The target was a bacterial protein of the GFA family, possibly a single domain of it. Its site was an exposed strand, flanked by loops carrying acidic side chains, and the binder was a nanobody of 118 residues. All structures and binding outcomes here came from computation, and none was measured.

The target's sequence was: MAGLEHVAATLACRRWDSLDLAGLPPSAPRTCWCDLMSNEAQSMSQMSDKFAGGCLCGAVRFLATGTPKGVFWCHCQSCRRHSGAPVSVFVGFELDAYAVTKGEITKFKSSPGTTRGFCRTCDSTLTCEVDQLPTETHFHVGAFDEPATFEPAKHLFRNEQLPWLHLK

The starting nanobody was: QVQLVETGGGLVQAGGSLRLSCATSGFTKNVRRSGWYRQAPGKERELVASINRRDYILYADSVKGRFTISRDNAKNTISLEMNSLKPDDTAVYYCNIELNTNPAESNWGQGTQVTVSS

Predicted structure:
């Protein structure tokens, strides 16, 4: 199980493999979020462009600028239940790097230390914020107008990946 | 308790100028982003200008070159200088601050009316 050995090395950062108080895993285990924290050295490439996005109905819009902190798959059960999709892709931006340009993102505390943002009008899921990464907001890739720009580089919670889902 | 109080709104002819001011108080955390939003009847509230704690400024395309946001941290005020006003600028203008918290939380003033007549 080579993947477990990589997770174990990551877990040395902090223990995060237990379920939360509700019996569900945290939406972002501390080890997985610790890996994202240590990967702050993103390329200073031309990704300083603007990245607009929003909800399905257009009531909520946002604009992010500069280099994402990271792009990753999340296979955890909490993300599946919240989005209704078999897997999520998140794009991380520093808090200073984005602004809500229309409407307001409604927040839901889904578990201790995890808050999820959505549009109250159309229910589109937009963001995930975790205490372990207090300087970043993670956007669902599908909320961006041009989601193909963001290719995920890492898988989080790969041990929870649905067996029929075949990803690289 | 966080309080934001907007002043400086009013009626002005097209081509005129106004300066909005926002007095902020009642917070213990650092401000990560300050801004002005506006809402016209029947429309969603939209960003006019914002300034983050690193002094990066974002303007809506419709106001670039006409509006200037500024911040005075010693006085806890946020200002919006509005020049070359157009009838389309007519809206209620809201002051906003976001505190350096997780999750990010916005705080809003009551709003001030700006009306631009032809």
């Amino acid at each position: 199980m080579a993947g477990l050995e990589h997770v174990a090395a990551t877990l040395a950062c902090r223990r995060w493999d237990s379920l939360d108080l509700a019996g569900l895993p945290p939406s972002a285990p501390r080890t997985c979020w610790c890996d994202l924290m240590s990967n702050e050295a993103q390329s200073m490439s031309q990704m300083s462009d603007k990245f607009a996005g929003g909800c399905l109905c257009g009531a909520v819009r946002f604009l992010a600028t500069g280099t994402p902190k990271g792009v990753f798959w999340c296979h955890c059960q909490s993300c599946r239940r919240h989005s209704g999709a078999p897997v999520s892709v998140f794009v991380g931006f520093e808090l200073d790097a984005y602004a809500v340009t229309k409407g307001e993102i409604t927040k839901f505390k889904s578990s201790p230390g995890t808050t999820r943002g959505f549009c109250r009008t159309c229910d589109s899921t937009l963001t995930c914020e975790v205490d372990q990464l207090p300087t970043e907001t993670h956007f669902h890739v599908g909320a961006f107008d041009e989601p193909a720009t963001f290719e995920p580089a890492k898988h989080l919670f790969r041990n929870e990946q649905l067996p029929w889902l075949h990803l690289k | 308790q966080v309080q934001l109080v907007e002043t400086g709104g009013g009626l002005v002819q097209a081509g005129g100028s106004l300066r909005l001011s926002c007095a902020t108080s009642g917070f213990t955390k650092n401000v990560r982003r300050s801004g002005w939003y506006r809402q016209a009847p029947g429309k969603e509230r939209e960003l006019v200008a914002s300034i983050n704690r690193r002094d990066y400024i974002l303007y809506a395309d419709s106001v670039k070159g006409r509006f200037t946001i500024s911040r005075d941290n010693a006085k806890n005020t946020i200002s919006l200088e509005m020049n070359s006003l157009k009838p389309d600028d007519t809206a209620v203008y809201y002051c906003n601050i976001e505190l350096n918290t997780n999750p990010a939380e916005s705080n809003w003033g009551q709003g001030t009316q700006v009306t631009v007549s032809s």

Numbering ran sequentially along each chain, with no antibody scheme. At the outset, framework residues Tyr37, Arg45 and Leu47 hydrogen-bonded to the target's backbone at Val100, Gly103 and Thr101. CDR1 and CDR2 gathered around the target's Leu95 and Asp96, while CDR3 reached toward its Glu129. Each design was compared with the best so far, called the reference. All edits were to the nanobody.

The first design paired Leu99Phe with Pro103Gly in CDR3. Leu99 had no steady contact, and Pro103 rested on the target's Thr115. The calculation strongly disfavored the pair. Phe99 found no partner, Gly103 only grazed Thr115, and losses elsewhere included Arg45's salt bridge to the target's Glu104. Neither edit could be blamed individually.

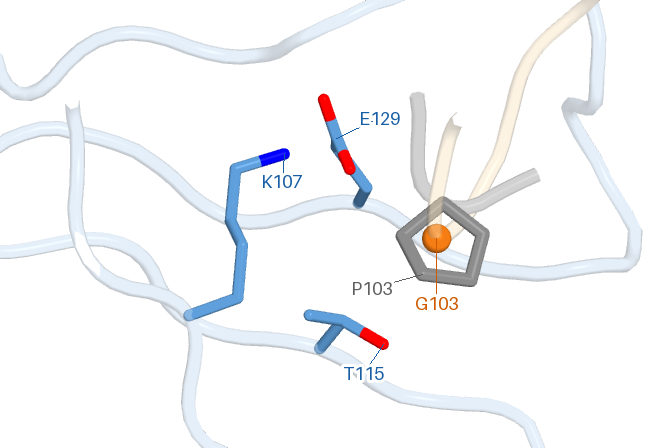
Pro103Gly near target Lys107, Thr115 and Glu129, with the old side chain gray, the new orange and target residues blue. In every panel, a dashed line is a polar contact in that particular model; a bond that most other predictions lack is treated as absent in the text.

Next came Arg33Ile in CDR1 and Arg54Lys in CDR2. Arg33 had packed on the target's Ala99 and hydrogen-bonded to the backbone of Asp96 and Tyr98; Arg54 had formed salt bridges with Glu94 and Asp96. This design was favored and became the reference. Ile33 kept only the packing, while Lys54 bridged to Glu94 and lay against Asp96. Arg45's salt bridge went, but the binder's Arg32 gained packing and a backbone hydrogen bond at Tyr98, perhaps because its smaller neighbor left room.

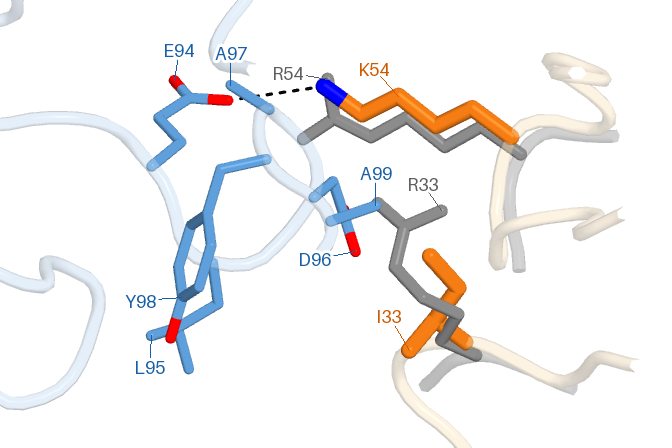
Arg33Ile and Arg54Lys beside target residues Glu94 through Ala99.

Ile33Val then shortened the side chain on the target's Ala99, while Ser106Asp replaced a CDR3 serine that brushed its Glu104. The calculation came down heavily against them. No reliable binding arrangement emerged, so reduced packing and repulsion between acids were only possible explanations.

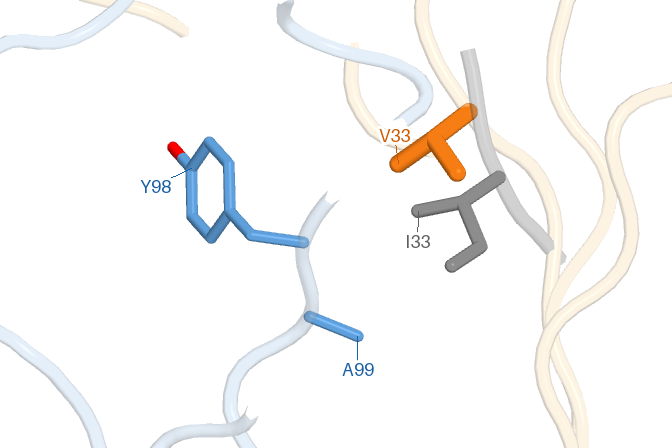
Ile33Val beside target Tyr98 and Ala99.

Arg32Trp changed the CDR1 residue that packed on the target's Leu95 and Tyr98 and hydrogen-bonded to both backbones. It was strongly disfavored, and the nanobody could not be placed with confidence. A rigid ring probably could not reproduce arginine's combination of a flexible stalk and several hydrogen-bond donors.

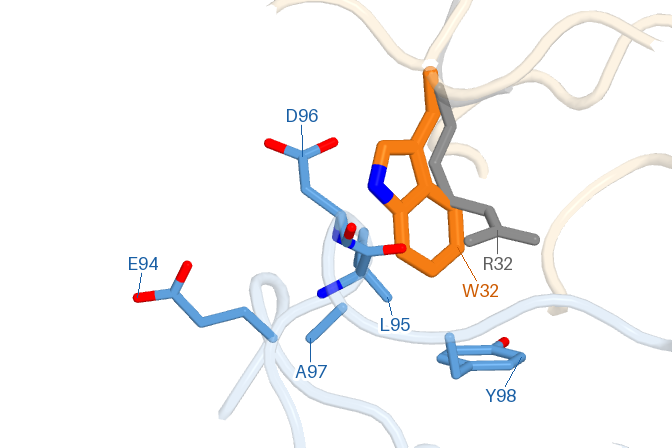
Arg32Trp, laid onto the earlier design's pose, beside target Glu94 through Tyr98.

Ser106Thr added a methyl group to the serine at the fringe of the target's Glu104. The calculation disfavored it. Threonine made no lasting contact, though losing so faint a touch hardly explained the result.

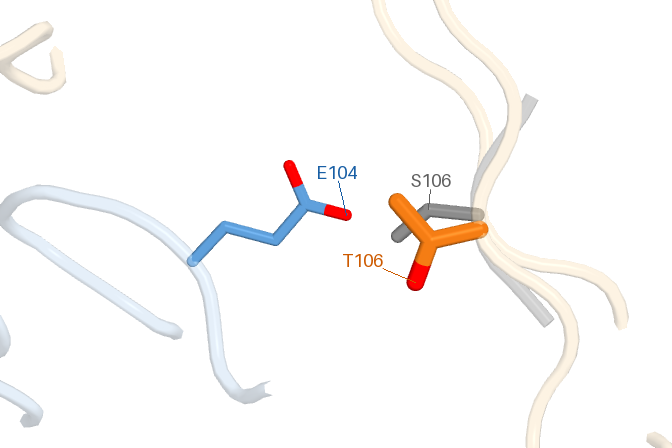
Ser106Thr near target Glu104.

Ile33Trp, Ala104Phe and Ser106Tyr introduced aromatic rings together. The old residues had, respectively, packed on the target's Ala99, bonded through the backbone to its Glu129, and skimmed its Glu104. This combination was heavily disfavored. The complex was too uncertain to read, although crowding was plausible.

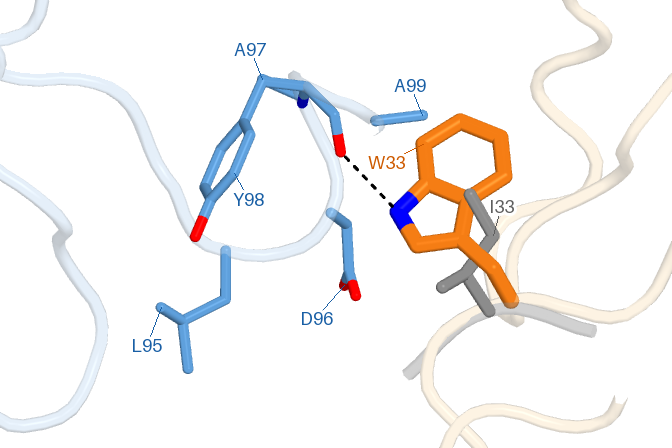
Ile33Trp beside target Leu95 through Ala99.

Pro103Gly returned by itself, again removing the proline on the target's Thr115. This time the calculation favored the design, and it became the reference. Gly103 took over from Ala104 in making a backbone hydrogen bond to the target's Glu129, and the binder's Glu105 settled against Lys107. Glycine's flexibility and free backbone NH, both missing in proline, probably helped the loop fit. Its earlier showing had evidently depended on the accompanying edits.

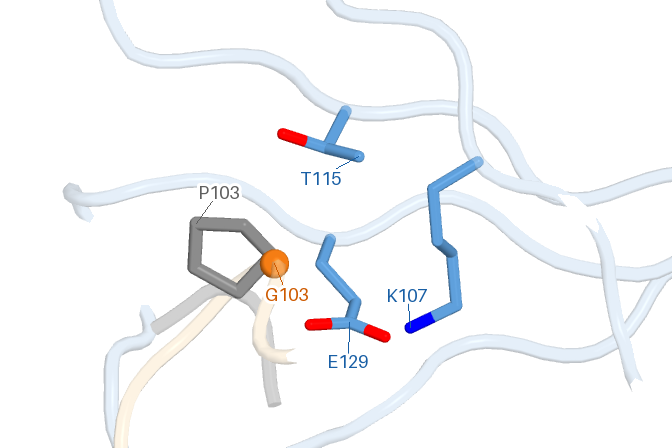
Pro103Gly among target Lys107, Thr115 and Glu129.

The next design combined Asn52Ser and Leu58Lys in CDR2 with Asn102His in CDR3. Asn52 had bonded to the target's Asp96 backbone and Leu58 had packed on its Leu63; Asn102 had touched Glu129, Pro134 and the Val130 backbone. These edits were strongly disfavored. With no trustworthy model of the complex, the cost could not be divided among them.

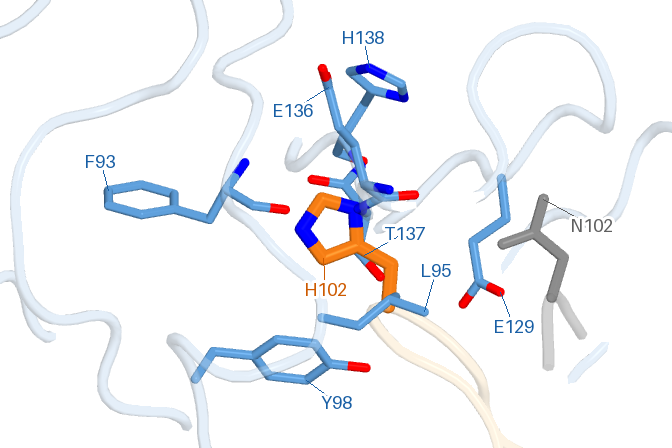
Asn102His, laid onto the earlier design's pose, near target Leu95, Tyr98, Glu129 and His138.

Leu58Val trimmed the residue on the target's Leu63, and Ser106Glu put an acid at the margin of its Glu104. The calculation judged this far less favorable than the reference. No convincing pose appeared; valine may have fallen short, or the acids may have repelled each other.

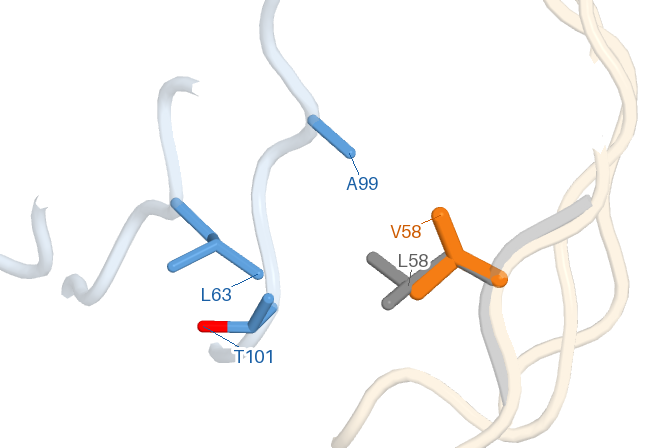
Leu58Val, laid onto the earlier design's pose, beside target Leu63, Ala99 and Thr101.

Tyr56Asp in CDR2 came with Thr101Leu and Asn102Glu in CDR3. Tyr56 had grazed the target's Lys50 and Thr65, the binder's Thr101 had no steady partner, and Asn102 had met Glu129, Val130 and Pro134. The set was sharply disfavored. Asp56 and Leu101 held no contacts, while Glu102 sat near the target's Asp131. That repulsion may have displaced the loop, which gained a bond to Thr115 but lost those to Glu129 and Lys107.

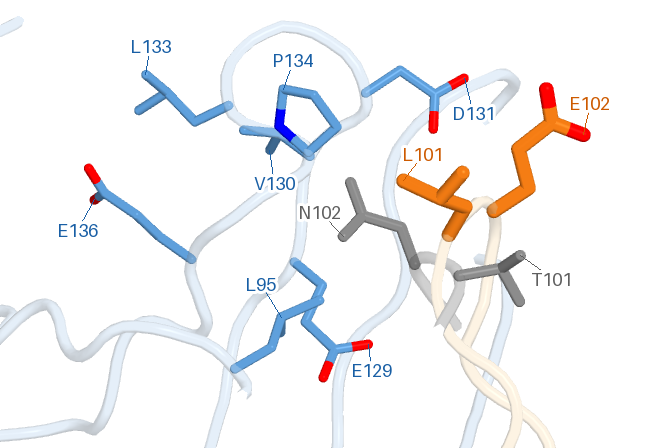
Asn102Glu and Thr101Leu near target Glu129, Val130, Asp131 and Pro134.

Asn52Gln and Asn102Trp enlarged the asparagines that bonded to the target's backbone at Asp96 and Val130. The calculation strongly disfavored them and offered no dependable placement. Either bond may have needed a short side chain.

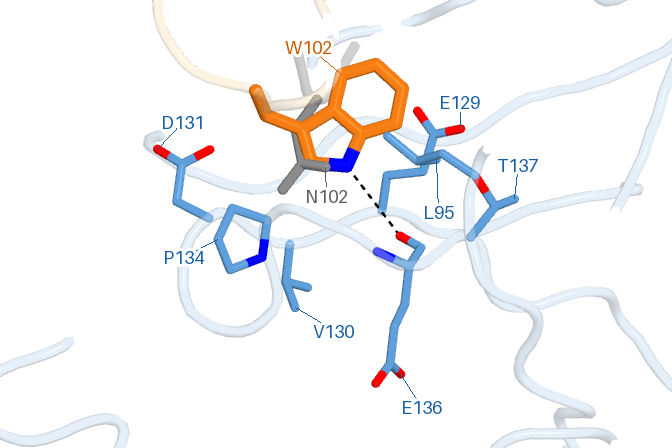
Asn102Trp near target Glu129, Val130, Asp131 and Pro134.

Ile33Arg, Ile57Leu and Gly103Arg followed. Ile33 had packed on the target's Ala99, Ile57 in CDR2 had no regular contact, and Gly103 had bonded to Glu129. This design was also disfavored by a wide margin. Leu57 stayed unengaged, and Arg33 recovered its old hydrogen bonds while Arg32 lost its packing on Tyr98. Arg103 bonded through its backbone to the target's Lys107 but brought positive charge near Lys109, which may have cost Ala104 and Glu105 their hold on Lys107.

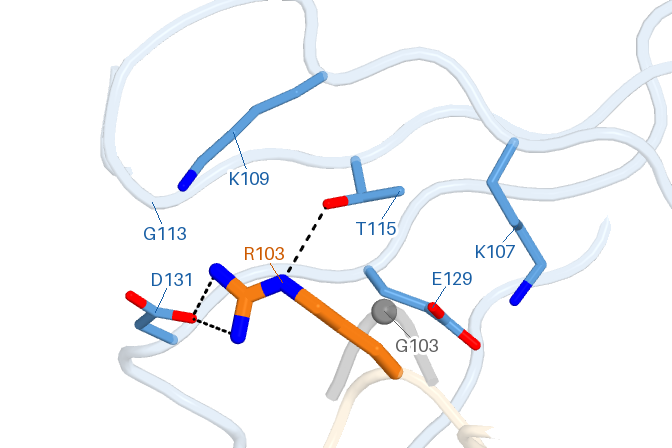
Gly103Arg near target Lys107, Lys109, Thr115 and Glu129.

Ile33Gly, Leu58Thr and Ser106Asn altered the residues facing the target's Ala99, Leu63 and, loosely, Glu104. The calculated outcome was much less favorable. The binding geometry was unresolved, but stripping hydrophobic surface from two packing sites was a likely contributor.

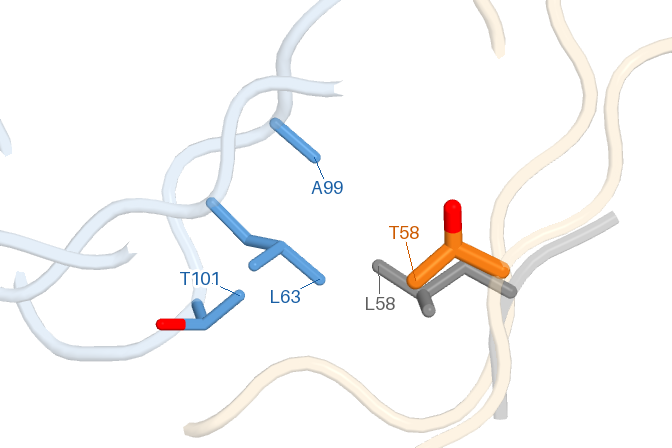
Leu58Thr beside target Leu63, Ala99 and Thr101.

Another design joined Tyr56Glu, Leu99Phe and Asn100Val. Tyr56 had been on the fringe of the target's Lys50 and Thr65, Leu99 had no steady contact, and Asn100 in CDR3 had just reached the target's Leu95. The calculation favored this set, making it the reference. Glu56 only brushed Asp96 and Phe99 remained unengaged, but the binder's Val100 packed on Leu95. Asn102 gave up Pro134 and gained hydrogen bonds to the target's Thr115, Asp131 and Gly113 backbone. Hydrophobic packing may have steadied CDR3, although no edit was isolated.

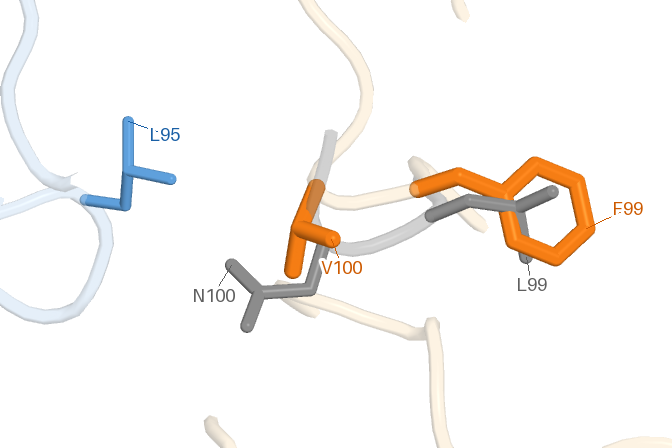
Asn100Val and Leu99Phe near target Leu95.

Thr101Arg lengthened a CDR3 residue that lightly touched the target's Glu129. It was disfavored by the calculation. Arginine gained a salt bridge to Asp131 and packing on Pro134, but its neighbor Asn102 lost contact with Gly113, Thr115 and Glu129. The new bridge apparently did not repay that disruption.

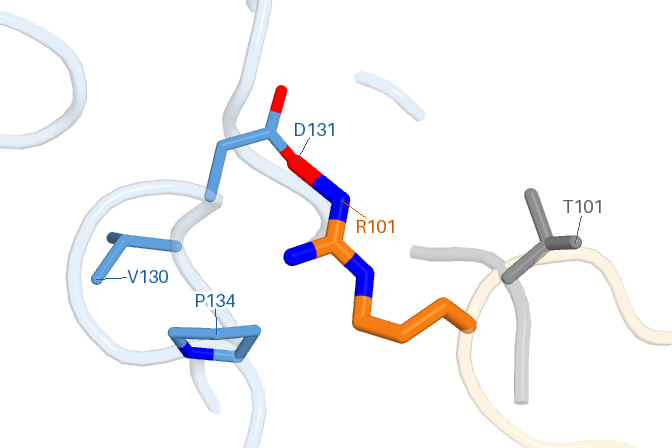
Thr101Arg near target Val130, Asp131 and Pro134.

Arg32Ser, Ile33Phe and Leu58Glu replaced the residues on the target's Leu95 and Tyr98, its Ala99, and its Leu63, respectively. The calculation weighed heavily against this design and found no credible pose. Losing Arg32's hydrogen bonds and putting a charge against leucine could both have contributed.

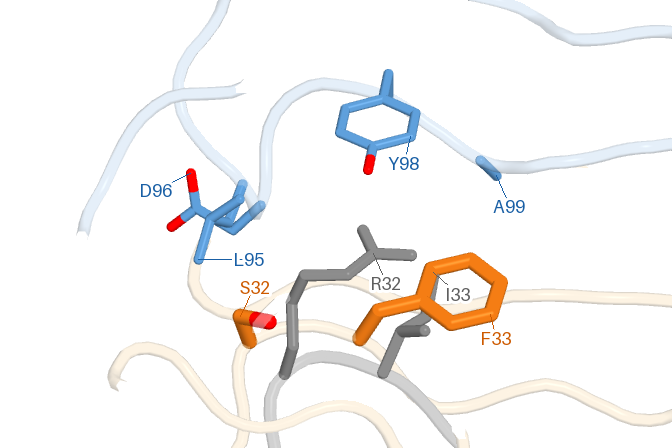
Arg32Ser and Ile33Phe beside target Leu95, Asp96, Tyr98 and Ala99.

Arg53Lys in CDR2 was paired with Glu105Ala in CDR3. Arg53 had packed and formed a salt bridge with the target's Asp96, and Glu105 had packed on its Lys107 and bonded to that backbone. The pair was strongly disfavored. Lys53 kept only the packing, with Lys54 taking up the bridge, and Ala105 lost hold altogether. Bonds from Ala104 to Lys107 and from Trp108 to the target's Glu104 also vanished, suggesting that this end of CDR3 had loosened.

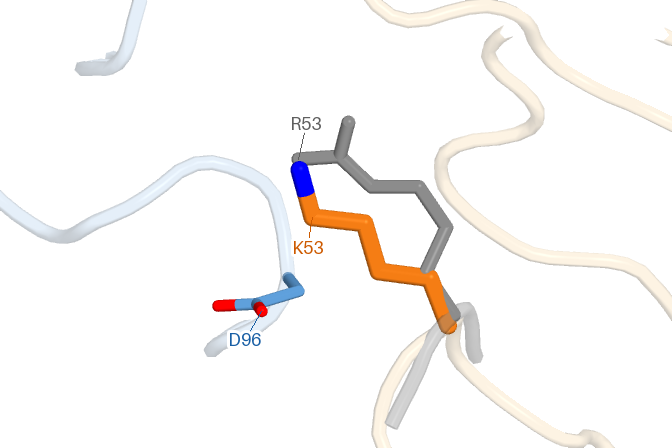
Arg53Lys beside target Asp96.

The best design overall carried Arg33Ile, Arg54Lys, Tyr56Glu, Leu99Phe, Asn100Val and Pro103Gly. The calculation favored it strongly over the start, and its interface was modelled with confidence.

Its sequence was: QVQLVETGGGLVQAGGSLRLSCATSGFTKNVRISGWYRQAPGKERELVASINRKDEILYADSVKGRFTISRDNAKNTISLEMNSLKPDDTAVYYCNIEFVTNGAESNWGQGTQVTVSS

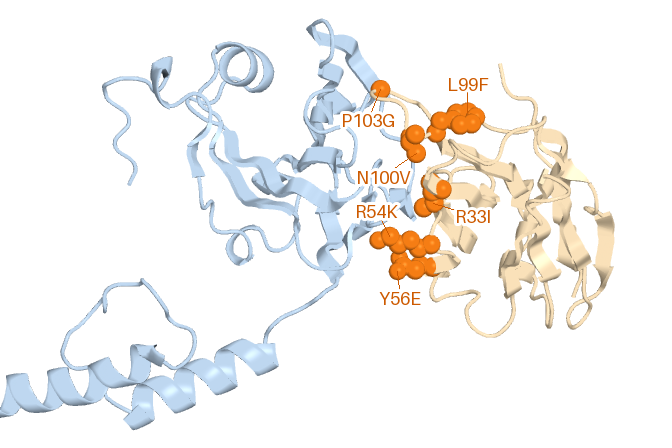
The final complex, with the target pale blue, the nanobody pale orange and side chains differing from the start as orange spheres.

What the predictions favored against this target was a framework hydrogen-bonded along its backbone through Tyr37, Arg45 and Leu47, with the loops fitted around it. Arginine at binder position 32 gripped the target's Leu95 and Tyr98. Medium-sized hydrophobic residues, Ile33, Leu58 and Val100, covered its Ala99, Leu63 and Leu95. Positive side chains at binder positions 53 and 54 matched its Asp96 and Glu94, supported by Asn52. In CDR3, the preferred pattern was a small polar Asn102 among the target's Gly113, Thr115 and Asp131, a flexible Gly103 at its Glu129, and Glu105 against its Lys107.

The predictions argued against tryptophan at binder position 32, replacing Ser106, and gaining a salt bridge at Asn102's expense. More tentatively, since those edits came in groups, they discouraged bulky rings at 33 and 102, shorter or charged residues at 58, and like charges near the target's Asp131 or Lys109.